The surface this binder covers, on a phage tail protein from Chromobacterium, is mostly helical: a patch of aromatic side chains bordered by acidic and basic ones. The binder is a 75-residue helical miniprotein that meets it mainly with its second helix. All structures and binding effects here come from computer models of the interface, not from measurement.

Target sequence: MNQTVKLTSAITLNGVKTDTMTMREPTVGDQLSARKVAGADDGEYELHMFASVLGCAPSDLHQLTMFDYAELQKAWFRLVSRDESAGGEPR

Starting binder: MSEEELEREYKKAFEGMARELRRMIKKTKSPDLKFKMKMLAAMIRGIEPEDYEREYDEISRSFEKLVREFEEEQQ

Here is the predicted structure of the unmutated complex.
Amino acid sequence: MNQTVKLTSAITLNGVKTDTMTMREPTVGDQLSARKVAGADDGEYELHMFASVLGCAPSDLHQLTMFDYAELQKAWFRLVSRDESAGGEPR
Amino acid sequence: MSEEELEREYKKAFEGMARELRRMIKKTKSPDLKFKMKMLAAMIRGIEPEDYEREYDEISRSFEKLVREFEEEQQ
Repeated sequence: MNQTVKLTSAITLNGVKTDTMTMREPTVGDQLSARKVAGADDGEYELHMFASVLGCAPSDLHQLTMFDYAELQKAWFRLVSRDESAGGEPR
Repeated sequence: MSEEELEREYKKAFEGMARELRRMIKKTKSPDLKFKMKMLAAMIRGIEPEDYEREYDEISRSFEKLVREFEEEQQ
């Protein structure tokens, strides 16, 4: 499952100006890894979590406006809270 | 009920959920649960009035699930 996030302000990734990011579904492994690196720092935890699921470096996310950062938060929640009946009915 | 009246009732419901999320965020001891609550709060802040009716059931179910997790943590 993926969520595409359209940025209102493009950022640069690997030398390419980008206005669209793709978030993969977060896993338990992503949570454990992000927490291990961040310790008690909630801000570092969020950056590492998003970097992992977006496939970029945590420092790349420093380029985001706070408005666009909120879009990442929404996408994350949609991915972890998706209903079993949504498009892929319970089997 | 008129469309305007229904919109106001949805808005009140979303605002109530956002208020409860802020309260639970301050009290929860689980960083993972806090993160989920912050993300749902962001989702609620972004809902446009034209989407209220369509989004309400999913948001309400997600909210109720987080409330149950919070209550289990407090017990």

Each round makes replacements in the binder and compares the variant with the baseline, the best design so far.

Binder Lys34 forms a salt bridge with target Asp42, while binder Arg61 has no steady contact. Would p.Lys34Leu with p.Arg61Phe hurt how the binder sticks?

Result: Yes, it is predicted to hurt, and no reliable pose emerges. Losing the charge pair is a plausible cause, though either replacement could contribute.

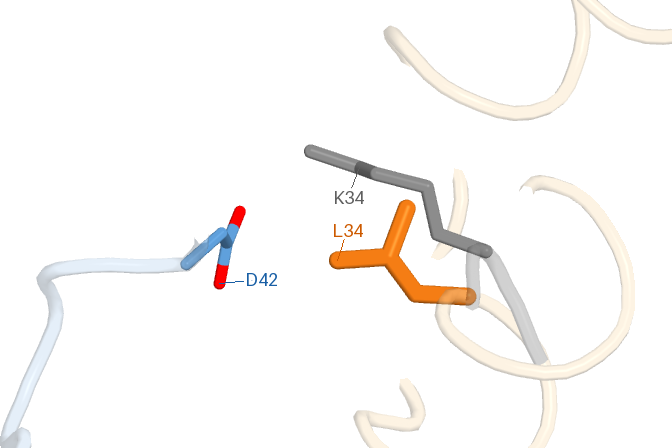
p.Lys34Leu beside target Asp42, with the old side chain gray, the new one orange and target residues blue. The close-ups each come from a single predicted structure, whose polar contacts are dashed; a bond that most other predictions lack is treated as absent in the text.

Binder Phe35 nestles among target Tyr45, Glu46, Met49, Phe50 and Trp76, and binder Lys36 leans on Trp76. Do p.Phe35Lys and p.Lys36Glu push affinity up or down?

Result: Down, by prediction, with no dependable placement. A charged lysine probably suits this largely hydrophobic pocket poorly, but it is not tested alone.

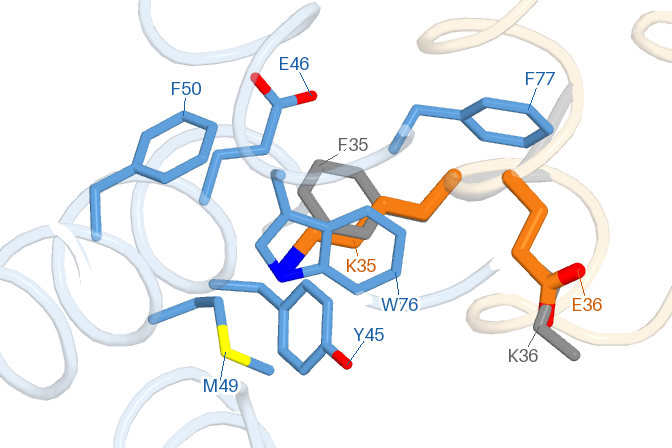
p.Phe35Lys and p.Lys36Glu, overlaid on the baseline pose near target Tyr45, Phe50 and Trp76.

Binder Lys38 pairs with target Glu46. Were the binder to carry p.Lys38Ile, how would it fare?

Result: Likely worse than the baseline, and its position becomes uncertain. Isoleucine cannot make the salt bridge, suggesting that positive charge matters here.

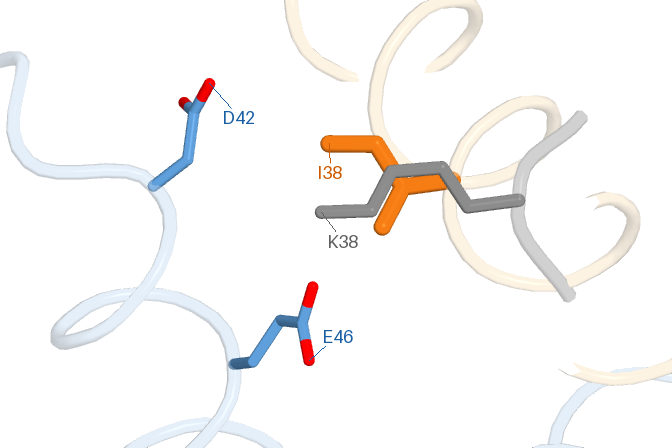
p.Lys38Ile near target Asp42 and Glu46.

Binder Asp32 touches target Gln31 and hydrogen-bonds to Tyr45; binder Leu40 rests on target Phe77. Suppose p.Asp32Ser and p.Leu40Ile were present. Would this be a poorer binder?

Result: Yes, a poorer one in the model, with no clear pose. Serine may be too short for the hydrogen bond, or isoleucine's branching may fit Phe77 badly.

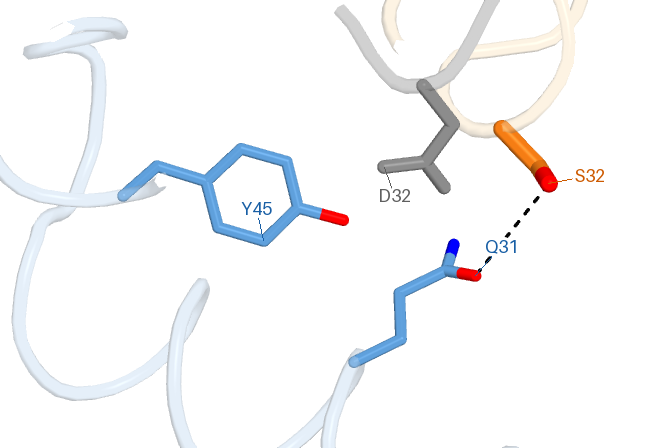
p.Asp32Ser near target Gln31 and Tyr45.

Binder Met39 lies against target Gln73, Trp76 and Phe77. Would p.Met39Arg hurt binding?

Result: Yes, it is expected to, and the model cannot place the binder confidently. Burying a charge against this aromatic patch is probably costly.

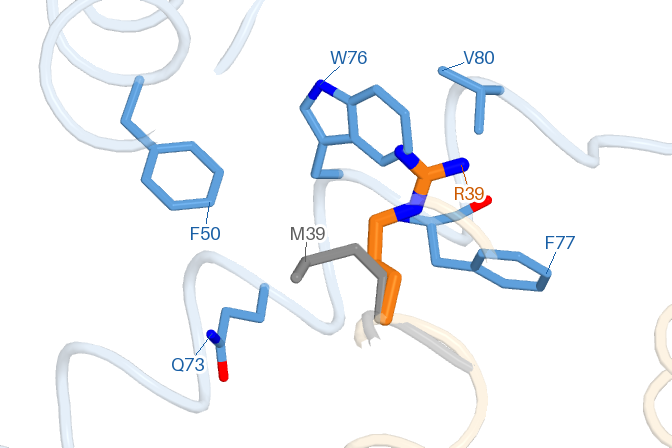
p.Met39Arg, overlaid on the baseline pose near target Gln73, Trp76 and Phe77.

Binder Met43 contacts target Phe77 and Arg78. Which way does p.Met43Lys move affinity?

Result: Down, the prediction says, without a trustworthy pose. Lysine would bring positive charge close to the target's own Lys74 and Arg78, which may repel it.

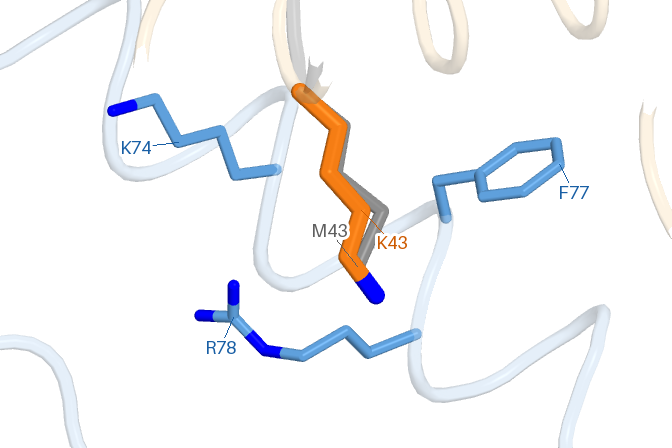
p.Met43Lys, overlaid on the baseline pose near target Lys74, Phe77 and Arg78.

How would the binder fare with p.Met43Phe, replacing that same methionine beside target Phe77 and Arg78?

Result: Likely better, and this becomes the baseline. Phe43 keeps both contacts and reaches target Lys74, plausibly because a broad, uncharged ring lies well against aromatic and long basic side chains. Binder Met39 shifts from target Phe77 to Phe50, and binder Glu58 gains a hydrogen bond to target Ser81.

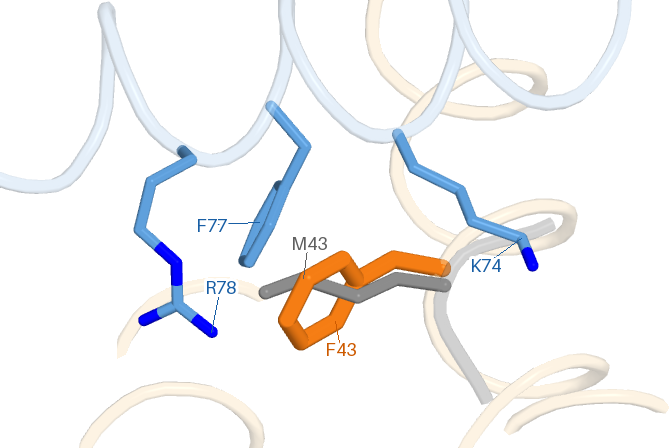
p.Met43Phe among target Lys74, Phe77 and Arg78.

Binder Asp32 now hydrogen-bonds to target Gln31 and Tyr45, and binder Lys38 still pairs with target Glu46. Would p.Asp32Gly with p.Lys38Ala make a poorer binder?

Result: Yes, a far poorer one by prediction, with no settled pose. Both polar side chains disappear, and glycine may also loosen the helix.

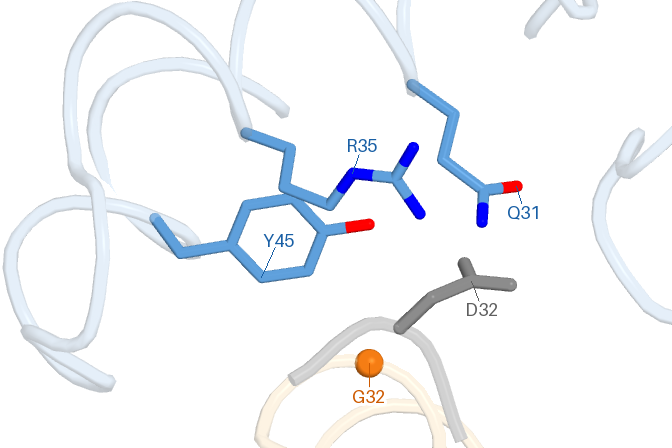
p.Asp32Gly near target Gln31, Arg35 and Tyr45.

Binder Phe35 fills its aromatic pocket, while binder Glu58 pairs with target Arg78 and hydrogen-bonds to Ser81. Would p.Phe35Lys with p.Glu58His hurt?

Result: Yes, it is predicted to hurt badly, and no convincing complex forms. Both variants with Lys35 lose ground, which points to the missing ring without isolating it.

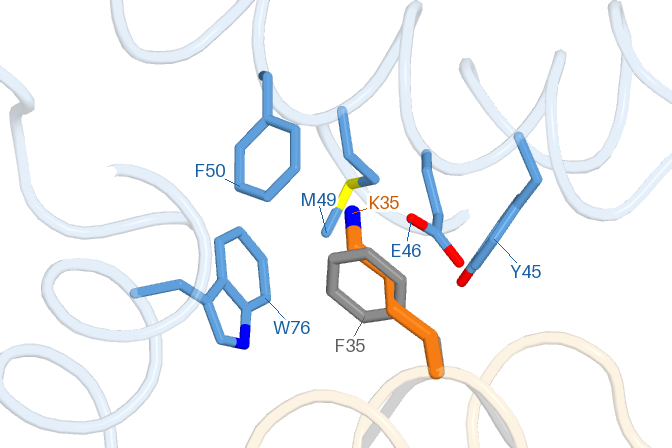
p.Phe35Lys, overlaid on the baseline pose near target Tyr45, Met49, Phe50 and Trp76.

Binder Pro31 only grazes target Gly39 and Tyr45, and binder Lys38 bridges to target Glu46. Do p.Pro31Ile and p.Lys38Arg send affinity up or down?

Result: Sharply up in the model, and both are carried forward. Ile31 settles against target Ala40, Asp42 and Tyr45. Arg38 forms salt bridges with target Asp42 and Glu46 and hydrogen-bonds to the Asp42 backbone. Fuller packing and arginine's wider charged tip may both help.

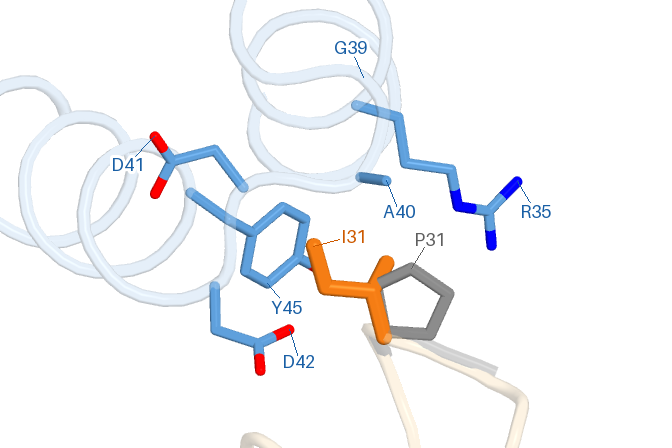
p.Pro31Ile near target Ala40, Asp42 and Tyr45.

Binder Asp32 now pairs with target Arg35 while contacting Gln31 and Tyr45; binder Glu58 hydrogen-bonds to target Ser81. How would a variant with p.Asp32Asn and p.Glu58Phe compare?

Result: Likely worse than the baseline. Asn32 hydrogen-bonds to target Gln31 and Tyr45 but loses the salt bridge. Phe58 lies against target Phe77 and Ser81 without the hydrogen bond. The added packing apparently does not repay these losses.

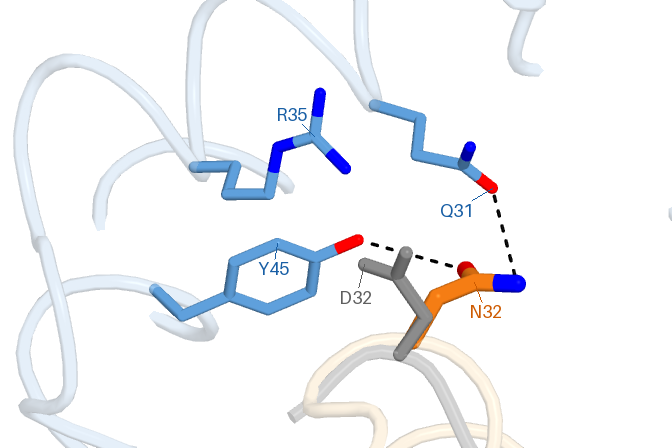
p.Asp32Asn near target Gln31, Arg35 and Tyr45.

Binder Ser62, on the third helix, touches target Phe77. Suppose p.Ser62Asn were present. Would binding be poorer?

Result: No, it is predicted to be about as good, and the baseline stays. Asn62 makes the same contact, so either small polar residue seems to serve.

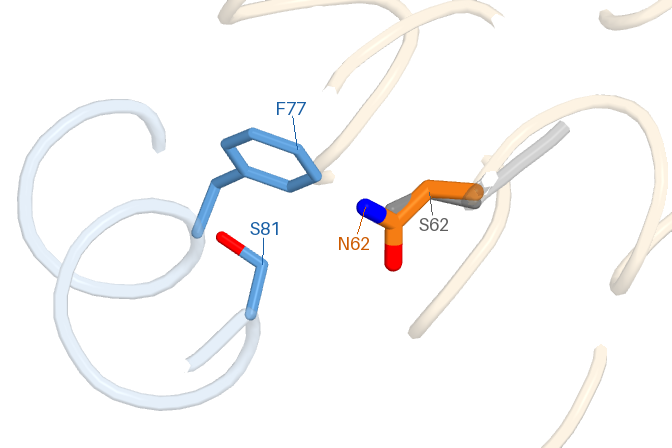
p.Ser62Asn near target Phe77 and Ser81.

Binder Lys34 lies against target Asp42 in a salt bridge, and binder Gly46 just brushes target Lys74. Would p.Lys34Ile with p.Gly46Met hurt?

Result: Yes, severely, according to the model. Ile34 hardly reaches Asp42, and binder Asp32 stops packing against target Gln31. Met46 finds target Phe67, Ala70 and Glu71, but these contacts may not offset the lost charge pair, or its bulk may itself disturb the fit.

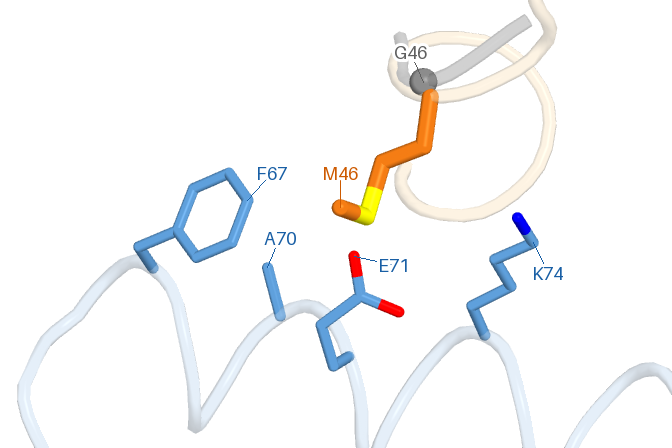
p.Gly46Met near target Phe67, Ala70, Glu71 and Lys74.

Binder Asp32 and Lys34 pair with target Arg35 and Asp42, respectively. Where do p.Asp32Gln and p.Lys34Glu take affinity?

Result: Far down, as computed, with no reliable pose. Neither salt bridge can survive, and Glu34 would probably repel target Asp42.

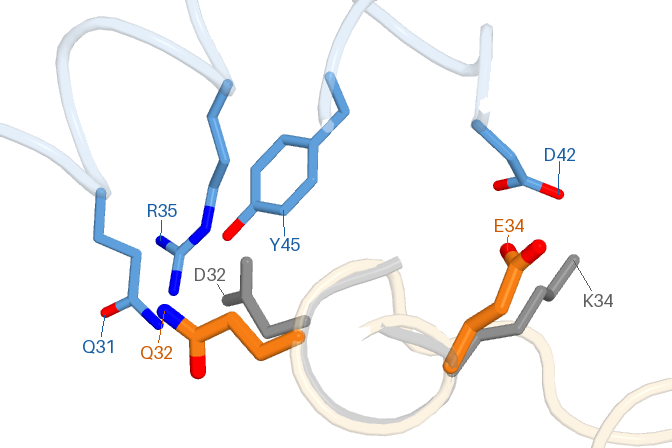
p.Asp32Gln and p.Lys34Glu, overlaid on the baseline pose near target Arg35 and Asp42.

Binder Met39 contacts target Glu46, Phe50, Gln73 and Trp76, and binder Glu58 hydrogen-bonds to target Ser81. With p.Met39Ile and p.Glu58Asn, how would the binder fare?

Result: Likely better, and the pair joins the baseline. Ile39 trades target Glu46 for Phe77, a more natural partner for a hydrophobic side chain, while Asn58 keeps the hydrogen bond. Their separate shares are unknown.

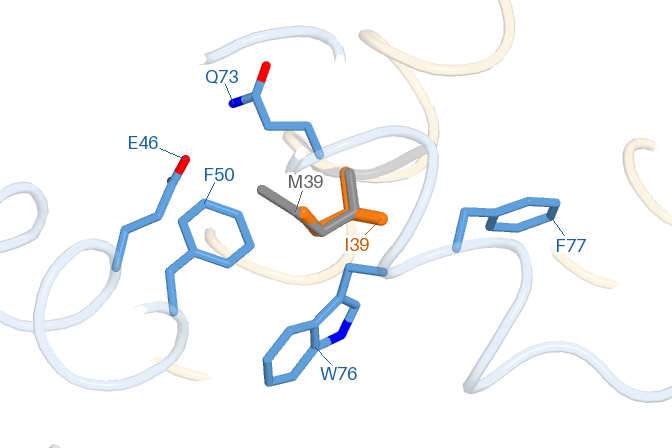
p.Met39Ile among target Phe50, Gln73, Trp76 and Phe77.

Binder Lys34 still pairs with target Asp42, and binder Ser62 touches target Phe77. Would p.Lys34Arg with p.Ser62Asn make a poorer binder?

Result: No, a better one by prediction, and both are kept. Arg34 preserves the salt bridge, Asn62 stays on Phe77, and binder Arg38 also engages Asp42. Since Asn62 alone made little difference on an earlier baseline, Arg34 is the likelier contributor.

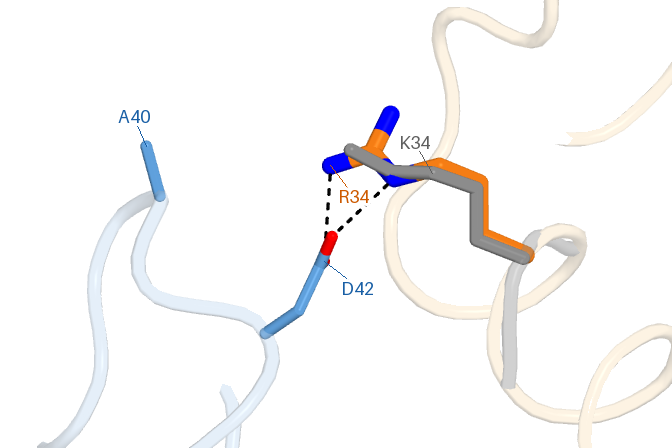
p.Lys34Arg near target Ala40 and Asp42.

Binder Arg22, on the first helix, has no lasting contact with the target. Would p.Arg22Lys hurt binding?

Result: No, likely no real effect, and the baseline is unchanged. Lys22 keeps the charge and likewise stays clear of the interface.

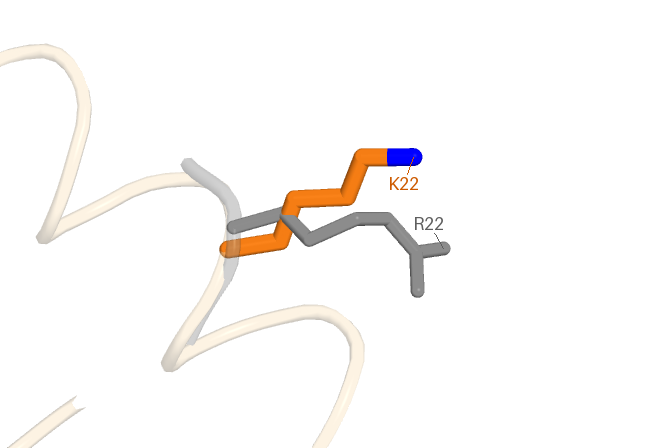
p.Arg22Lys, with no target residue close enough to draw.

Binder Ile31 sits against target Arg35, Ala40, Asp42 and Tyr45, while binder Asp51 makes no steady contact. Do p.Ile31Pro and p.Asp51Glu push affinity up or down?

Result: Steeply down in the prediction. Pro31 retains only target Arg35 and Ala40, while binder Asp32 and Ile39 lose their packing on target Gln31 and Phe50, respectively. Glu51 makes no steady contact either, so the loss of isoleucine is the likelier cause.

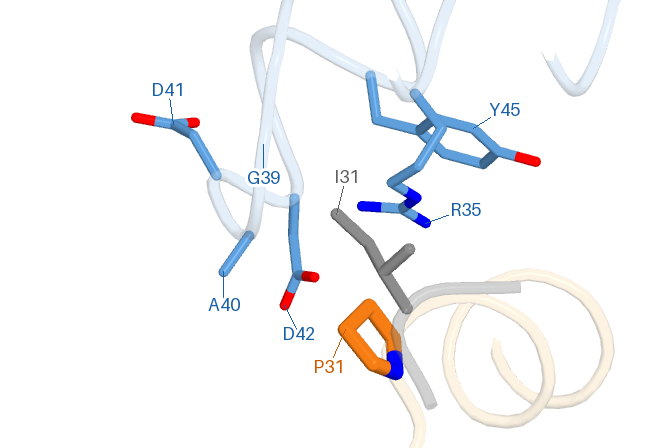
p.Ile31Pro near target Arg35, Ala40, Asp42 and Tyr45.

The best design overall carries p.Pro31Ile, p.Lys34Arg, p.Lys38Arg, p.Met39Ile, p.Met43Phe, p.Glu58Asn and p.Ser62Asn. It is predicted to bind far better than the start, with a confidently modelled interface.

Final binder: MSEEELEREYKKAFEGMARELRRMIKKTKSIDLRFKMRILAAFIRGIEPEDYEREYDNISRNFEKLVREFEEEQQ

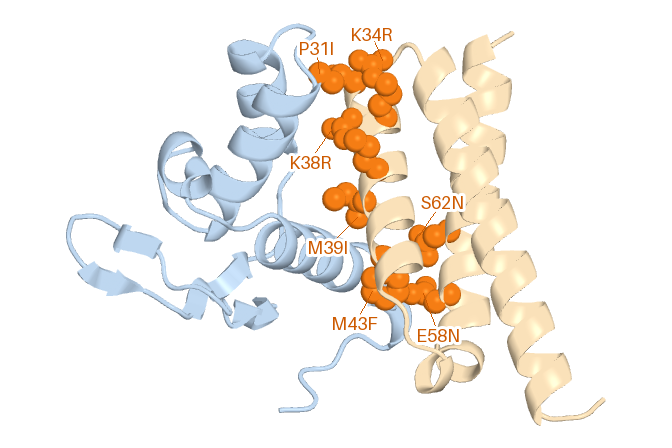
The final complex, with the target pale blue, the binder pale orange and side chains that differ from the start as orange spheres.

For this target, the predictions favor a hydrophobic center with matched charges around it. The center is binder Phe35, Ile39 and Phe43, supported by Leu40, covering target Tyr45, Phe50, Trp76 and Phe77, with binder Ile31 extending the packing toward target Ala40. At the rim, they favor positive side chains, arginine in the best design, at binder positions 34 and 38 to meet target Asp42 and Glu46, and aspartate at binder 32 for target Arg35 and Tyr45. On the third helix, binder Glu55 pairs with target Arg78, position 58 suits a hydrogen-bond partner for target Ser81, and position 62 accepts serine or asparagine. The predictions argue against positive charges at binder 35, 39 or 43, proline at 31, and removing or reversing the charges at 32, 34 and 38.